# Shaping a minibinder for a universal stress protein

The target is a universal stress protein from Pseudomonadota, or possibly one domain of it.

Target sequence: MYKHILVALDGSDTSDLALQEAIKLAREMESQLRIVHVVDFAAPNWDTEFINVVEILEAMSKSGEAILNKASSVALEAGITAETRLMKIESLGQRINEAIAEEADKWPADLIVLGTHGRRGFSHLLQGSVAEGVVRVATKPVLLIRGK

Starting binder, 93 residues: QAYLVFIADEDGDVGVFRPDGPDDFELDEGFPEEKEASEESEEEARELLEEAGLSEDEVEAIASRYHDIYEENPGMNAAAALLRAAMEYFASQ

The two are predicted to dock like this:
Amino acid sequence: MYKHILVALDGSDTSDLALQEAIKLAREMESQLRIVHVVDFAAPNWDTEFINVVEILEAMSKSGEAILNKASSVALEAGITAETRLMKIESLGQRINEAIAEEADKWPADLIVLGTHGRRGFSHLLQGSVAEGVVRVATKPVLLIRGK
Amino acid sequence: QAYLVFIADEDGDVGVFRPDGPDDFELDEGFPEEKEASEESEEEARELLEEAGLSEDEVEAIASRYHDIYEENPGMNAAAALLRAAMEYFASQ
């Protein structure tokens, strides 16, 4: 199996659609599927009112693992044993789209699958900051799954 | 290094474009989900790739891979075959 499909999830309904399409493609192409989720530890505005940053980071990690575990179960029910990876951004200036593109280069991926929001009245195909960012930096084909 | 973007709606229809292509590309010209890869859909795939702005050489190379794919995989879905053809082409670049 020399085809590698990478799908990135954020727990939204649109990313669930992307997962379903990635699973279908992995079955049809007999490809390996890797499911990733990025937790951005640098994104929250930490202020002096947060006494236990470690507990908050652990909660964010647990939430990300839950997304991946659910996705792995969905894939398995469809006959695909997918790999999962929780990716953590710990540095200011590192972006989610760059983390996804870097993973796609390293594995390597042959296709990146992402969900995107369908915006009423827009003719543009790219609208989300993560999806647009991945398209701009990726060296691989990208499949965007458009929600309503 | 060139790349290609595929867009699928919730009905499974798939369209093709390049990121620097026309902003007004619409998904109503994509492959329906149930369409099978065949000689007929090969011509439709060429049209989709041309409308996405790929060069004549890119279109021919991808269409040739599409042809080989459906000959080797009878009954394969047309959108899946097109995605595979594009993936193989860009991996070889």

The site centres on the target strand from Val142 to Arg146, which pairs with the binder's first strand through backbone hydrogen bonds. On one side lie the target's Val135 and a loop bearing Phe122. On the other, its Lys3, Leu25, Met29 and Leu111 meet the binder's third helix.

All structures and binding changes here are computed, not measured. Each mutant is built on and compared with the best design so far, called the template.

## 1. F25E, E33Q, A80T, F90M

Q: Do these swaps weaken or strengthen the predicted association?

A: They strengthen it, and this mutant becomes the template. In the third helix, Ala80 only grazes the target's Glu28 and Met29, whereas Thr80, with its hydroxyl, rests against Glu28 and hydrogen-bonds to it. Met90 keeps the contact with target Pro141, loop residue Glu25 brushes target Gly121, and Gln33 makes no lasting contact. The new bond may help, but no swap is tested alone.

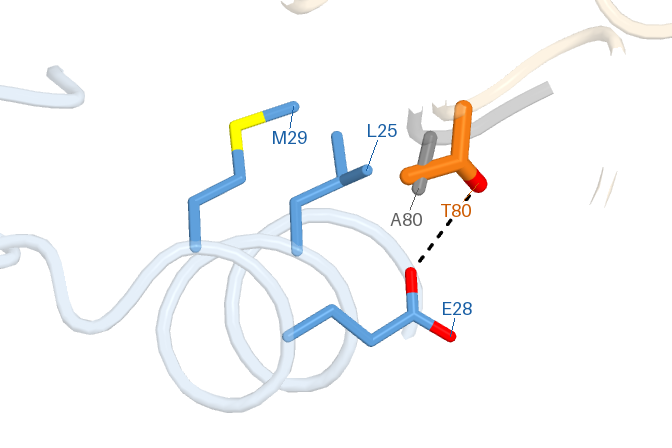
A80T beside target Leu25, Glu28 and Met29, with the old side chain gray, the new one orange and target residues blue. The close-ups each come from a single predicted structure, whose polar contacts are dashed; only those that persist from model to model count as bonds in the text.

## 2. A2K

Q: Would A2K tighten or loosen the modelled grip on the target?

A: Loosen it, so the template stays. Ala2, just before the first strand, nestles against target Val135 and forms backbone hydrogen bonds with Val135 and Ala138. Lys2 loses all of this, and the binder's Gln1 also releases Ala138. A long, charged side chain probably fits poorly where the backbones come so close.

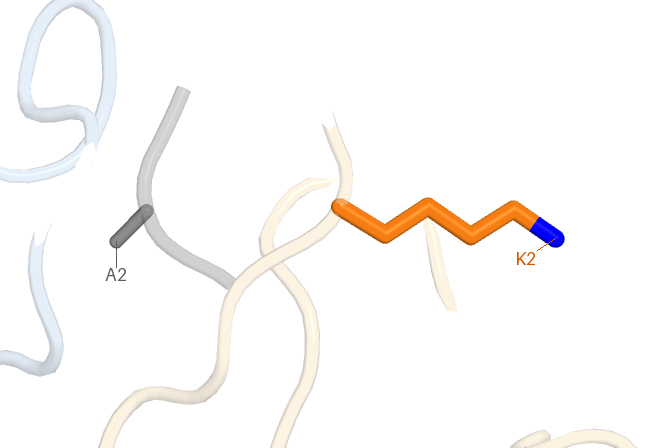
A2K, with the old binder laid onto the new pose and no target residue near enough to draw.

## 3. Q1E, L4V, E25S, A91M

Q: Is this mutant a worse binder than the template?

A: Yes, it is predicted to bind worse. Val4 lacks the backbone bond that Leu4 makes to target Val142, and binder Thr80 loses its bond to target Glu28. Glu1 gains target Arg136, Ser25 changes little, and Met91 reaches from the helix to target Lys3, Ile5, Met29 and Asp110. Poorer strand pairing may outweigh those additions.

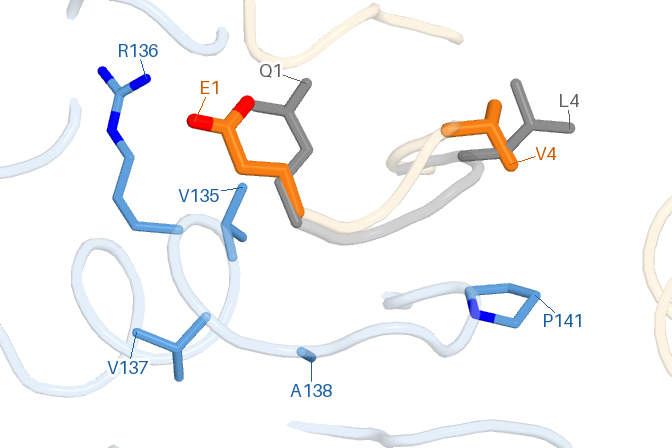
Q1E and L4V with target Val135, Arg136, Ala138 and Pro141.

## 4. F6Y, A8G, F17Y, L27Y

Q: Are these swaps a gain or a loss for binding?

A: Seemingly a large loss, with no reliable complex predicted. In the template, Phe6 and Ala8 pair with the target strand, Phe6 and Phe17 lean on target Leu143 and Phe122 respectively, and Leu27 skims target Gly121. Added hydroxyls may be costly to bury, and glycine may make the strand too flexible.

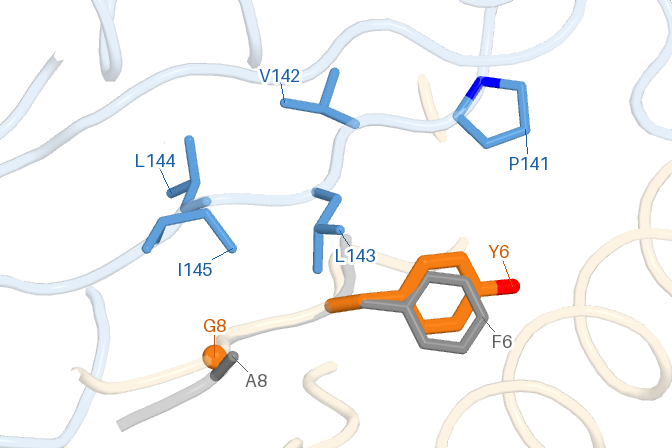
F6Y and A8G along target Pro141 to Ile145.

## 5. F17W

Q: Does F17W weaken or strengthen the predicted association?

A: Neither, and the template keeps Phe17. Either ring reaches from the second strand to target Phe122. With tryptophan, binder Ile7 loses target Leu125 and binder Arg84 loses target Met29. The larger aromatic appears tolerated without offering an advantage.

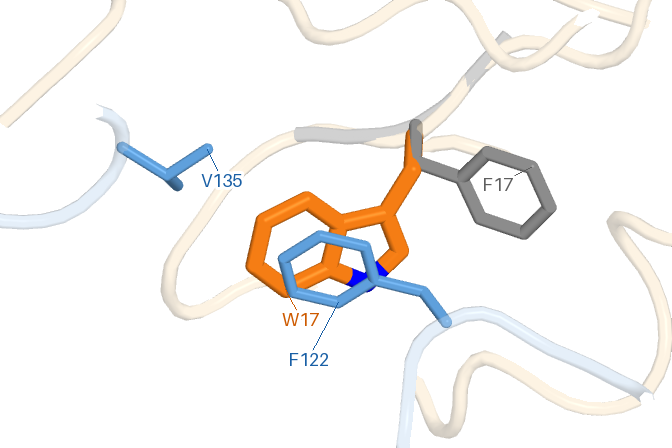
F17W with target Phe122 and Val135.

## 6. A2V, L27K, M87R, A91S

Q: Would these swaps tighten or loosen the modelled grip?

A: Loosen it greatly, leaving no dependable placement. The template's Met87 lies among target Lys3, Met29, Asp110 and Leu111, so arginine would bring charge into a partly greasy pocket beside a lysine. Val2 may also crowd target Val135. Binder Leu27 and Ala91 have only glancing contacts to lose.

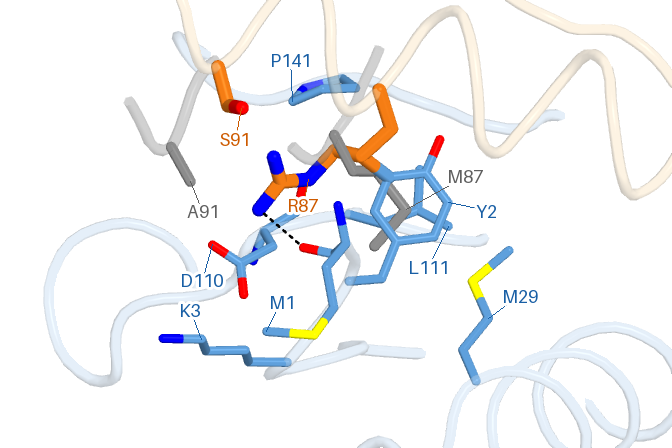
M87R and A91S with target Lys3, Met29, Asp110 and Leu111.

## 7. A2E, D24G, T80I, L83Q

Q: Is the binder worse after these swaps?

A: Yes, it is predicted to bind far worse, and its position is uncertain. Gln83 puts a polar group where leucine meets the target's hydrophobic Leu25, Met29 and Leu111. Ile80 has no hydroxyl for target Glu28, Glu2 replaces the snug alanine, and Gly24 may loosen a loop near target Phe122. Any of these could contribute.

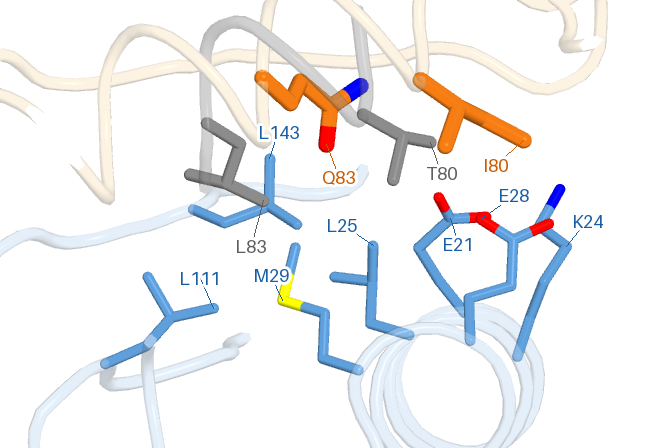
L83Q and T80I with target Leu25, Glu28, Met29 and Leu111.

## 8. A2M, D9A

Q: Is this pair a gain or a loss for predicted binding?

A: Seemingly a loss. Met2 gives up alanine's backbone bonds to target Val135 and Ala138, while binder position 9 grazes target Arg146 either way. Uncharged methionine behaves like lysine here, which suggests that size is the difficulty at position 2.

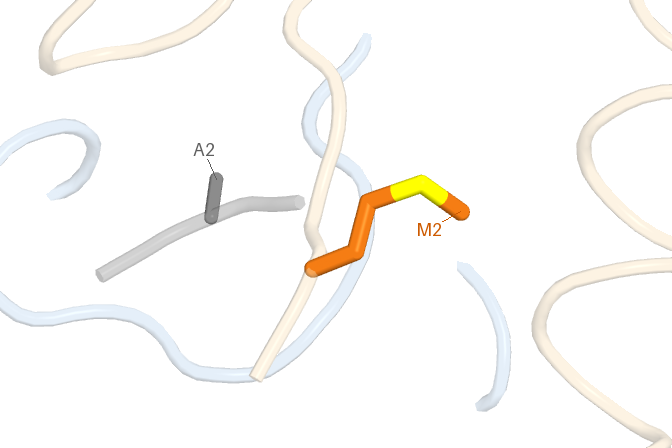
A2M, with the old binder laid onto the new pose and no target residue within drawing range.

## 9. V5E, E10K

Q: Do these swaps weaken or strengthen the predicted association?

A: They weaken it sharply, and no trustworthy complex emerges. Val5, on the pairing strand, sits among target Phe122, Val135 and Leu144, where burying a carboxylate is probably expensive. Lys10 could also be repelled by target Arg146 and Lys148, which Glu10 lightly contacts.

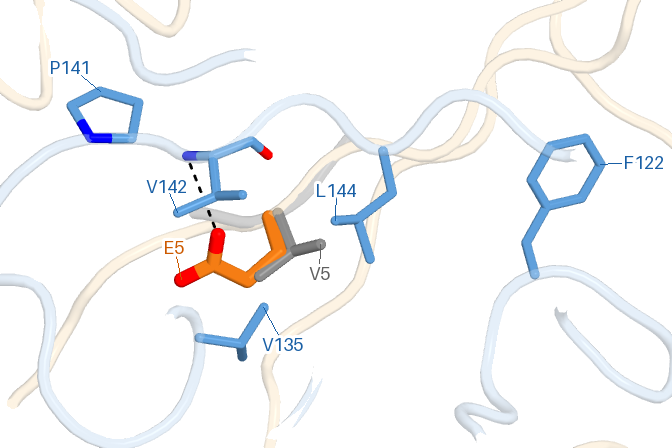
V5E with target Phe122, Val135 and Leu144.

## 10. D24A, L83F, R84Q, E88D

Q: Would these swaps tighten or loosen the modelled grip?

A: Loosen it greatly, with no clear binding arrangement. Phe83 may be too bulky for leucine's niche, and the shorter Asp88 may miss the salt bridge that Glu88 makes with target Lys3. Arg84's contact with target Met29 and Asp24's faint one with target Phe122 are also at stake.

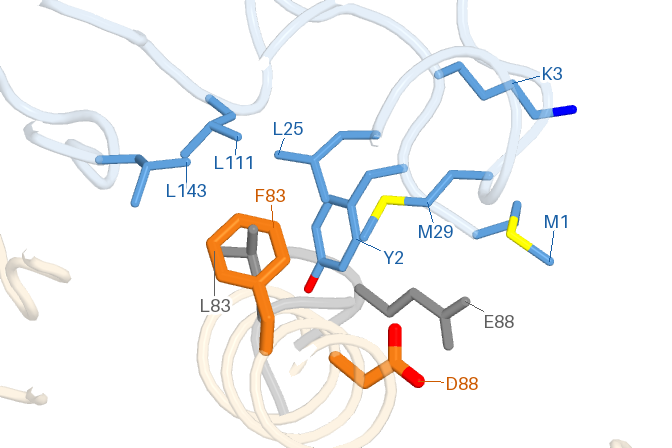
L83F and E88D with target Lys3, Leu25, Met29 and Leu111.

## 11. I7A, M87D

Q: Is this mutant a worse binder than the template?

A: Yes, far worse in the prediction, which cannot place it securely. Ile7 reaches from the strand to target Phe122, Leu125 and Leu144, a span probably beyond alanine. Asp87 replaces a hydrophobic side chain with negative charge near target Asp110. Both strand and helix may suffer.

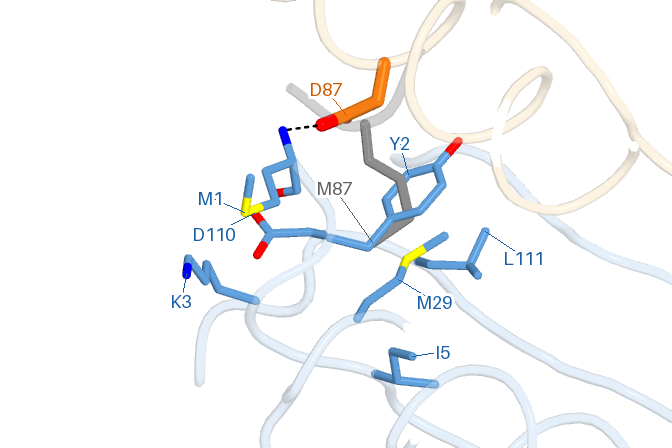
M87D with target Lys3, Met29, Asp110 and Leu111.

## 12. L4P, D24N, L83F, A91V

Q: Do these swaps amount to a gain or a loss?

A: A large predicted loss, without a reliable pose. Proline lacks a backbone amide hydrogen, so Pro4 probably disrupts pairing with target Val142. Phe83 may again crowd the patch around target Leu25. Binder Asp24 and Ala91 make only marginal contacts in the template.

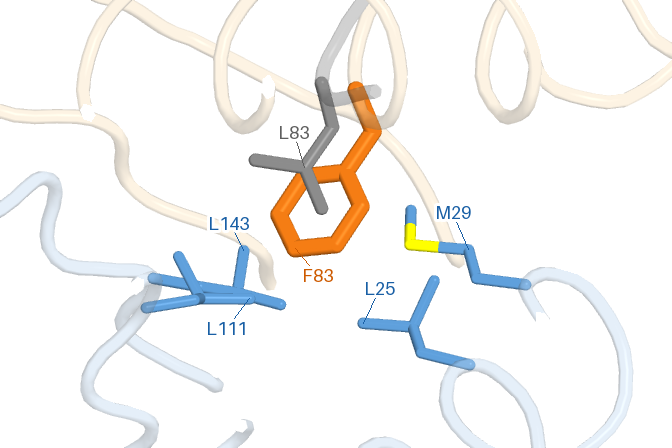
L83F, laid onto the earlier design's pose, with target Leu25, Met29, Leu111 and Leu143.

## 13. M90F

Q: Does M90F weaken or strengthen the predicted association?

A: It strengthens it, giving a new template. Both side chains touch target Pro141, but a flat aromatic face may suit the proline ring better. Binder Tyr3 gains target Thr139, and binder Ile7 and Phe17 gain target Gly121, although Val5 and Ile7 lose target Phe122 and Leu125 respectively. Since this restores the starting residue, the first mutant's gain probably comes from its other swaps.

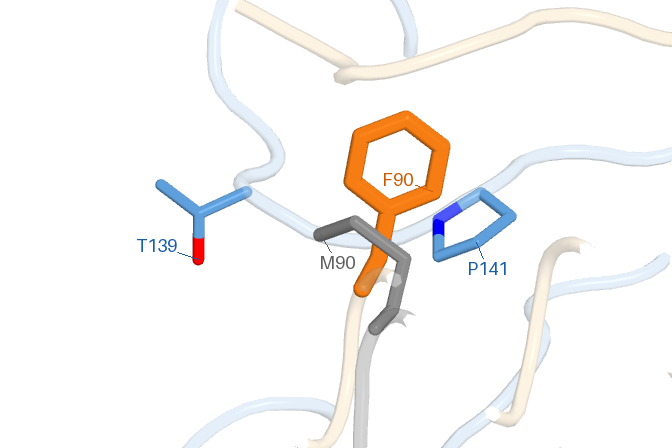
M90F with target Thr139 and Pro141.

## 14. A8L, F17V, E25I, R84P

Q: Would these swaps tighten or loosen the modelled grip?

A: Loosen it greatly, leaving the pose unresolved. Pro84 probably distorts the helix where Arg84 meets target Met29, and Val17 removes the ring lying against target Gly121 and Phe122. The effects of Leu8 on the pairing strand and Ile25 near target His124 cannot be separated from these.

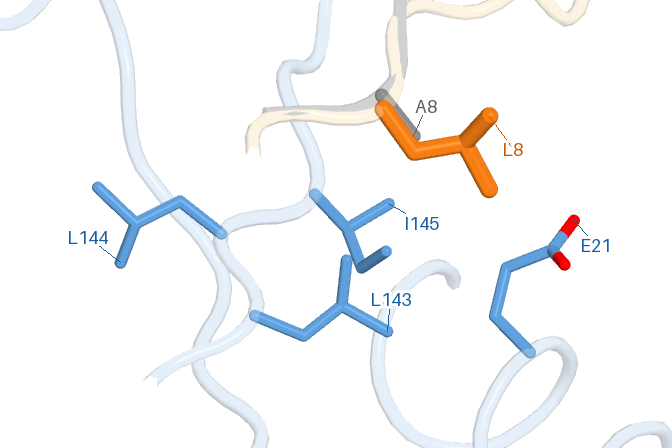
A8L with target Glu21 and Leu143 to Ile145.

## 15. L4M

Q: Is the binder worse after L4M?

A: Yes, it is predicted to bind far worse. Met4 keeps the backbone bond to target Val142, yet binder Leu83 loses target Met29 and Leu111, and Thr80 no longer rests against target Glu28. Leucine may help seat the helix, though the local contacts do not explain so large a drop.

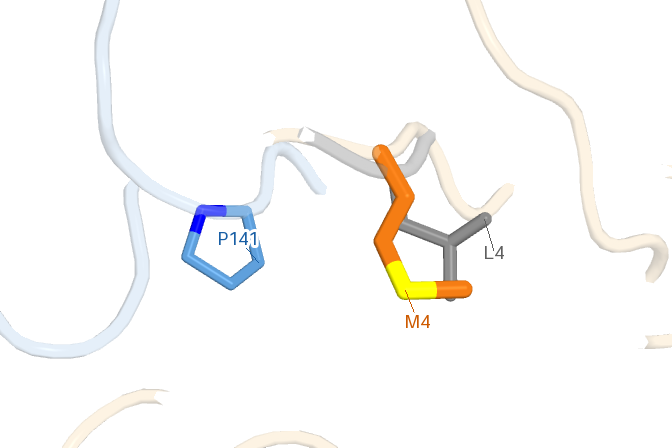
L4M with target Pro141.

## 16. Q1I, A2L, L4P, R84P

Q: Is this mutant a gain or a loss for binding?

A: Seemingly a large loss, with no convincing complex predicted. The template's Gln1, Ala2 and Leu4 form backbone bonds with target Val135, Arg136, Ala138 and Val142. A bulky Leu2 and a rigid Pro4 threaten that network, while Pro84 may bend the helix.

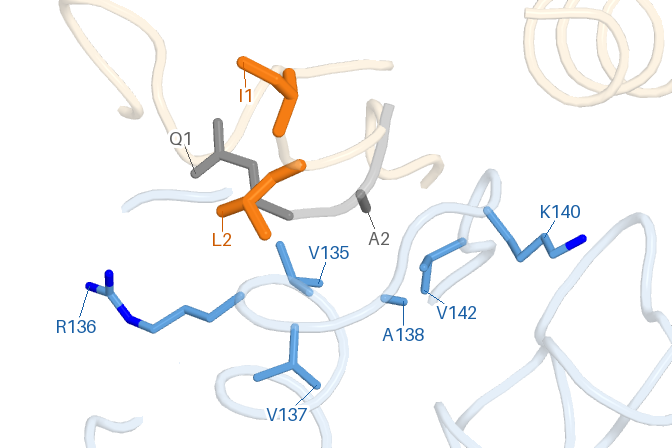
Q1I and A2L, laid onto the earlier design's pose, with target Val135 to Ala138, Lys140 and Val142.

## 17. F6I, A8R

Q: Does this pair weaken or strengthen the predicted association?

A: It weakens it sharply. Both positions keep their strand pairing, and Ile6 still meets target Leu143. Arg8 adds a salt bridge to target Glu21 but approaches the like-charged Lys24, and binder Thr80 loses target Glu28. Either the missing Phe6 ring or arginine's bulk could be responsible.

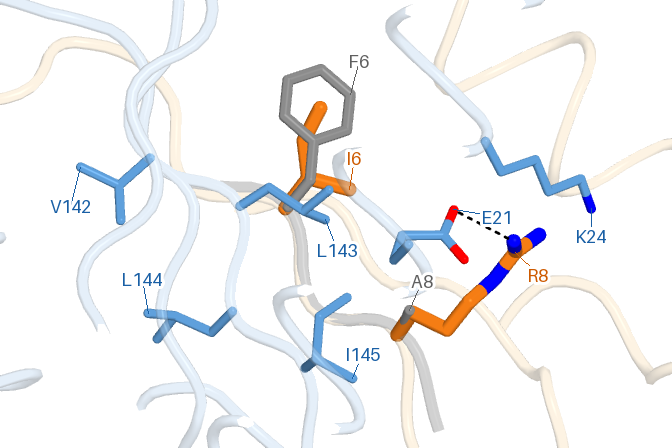
A8R and F6I with target Glu21, Lys24 and Val142 to Ile145.

## 18. A8K, D13N

Q: Would this pair tighten or loosen the modelled grip?

A: Tighten it, and both swaps enter the template. Lys8 keeps alanine's backbone bonds, lies against target Ile145 and forms a salt bridge with target Glu21, despite nearby Lys24. Binder Tyr3 gains a backbone bond to target Lys140. Position 13 makes no lasting contact either way, so Lys8 is a plausible but unproven cause. The Arg8 mutant has the same bridge, so that alone is no guarantee.

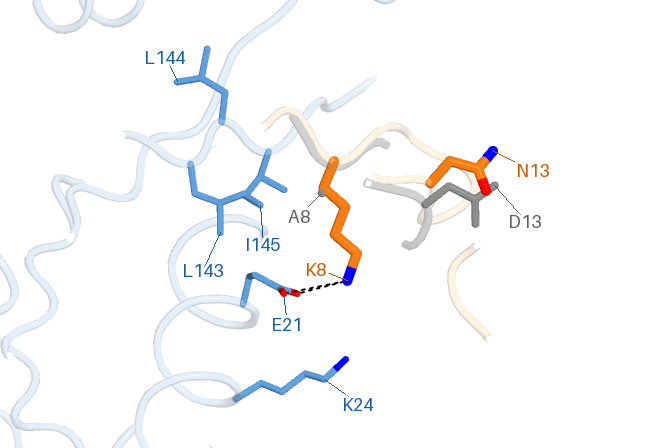
A8K and D13N with target Glu21, Lys24 and Leu143 to Ile145.

## The best design

Mutant 18 is the best overall and is predicted to bind far better than the start, with a confidently modelled interface. It carries A8K, D13N, F25E, E33Q and A80T.

Final sequence: QAYLVFIKDEDGNVGVFRPDGPDDEELDEGFPQEKEASEESEEEARELLEEAGLSEDEVEAIASRYHDIYEENPGMNAATALLRAAMEYFASQ

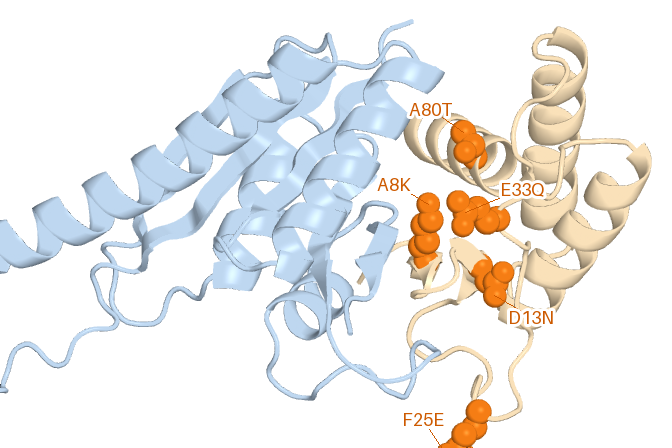
The final complex, with the target pale blue, the binder pale orange and side chains that differ from the start as orange spheres.

## What this target wants

The predictions favor a binder strand whose positions 4, 6 and 8 pair with target Val142, Leu144 and Arg146. Single swaps give the clearest preferences: small Ala2 over lysine, Leu4 over methionine, and Phe90 over methionine against target Pro141. Position 17 accepts phenylalanine or tryptophan beside target Phe122.

Combined swaps suggest, less firmly, keeping hydrophobic Val5, Phe6 and Ile7 on the strand, and Leu83 and Met87 against the target's Met29 and Leu111. Around that core, the favored design has polar partners: Lys8 for target Glu21, Thr80 for target Glu28 and Glu88 for target Lys3.

The predictions disfavor mutants with bulk at position 2, proline in the strand or helix, charge at 5 or 87, or a polar or larger residue at 83. An added contact seems most useful when the existing strand pairing and helix packing survive it.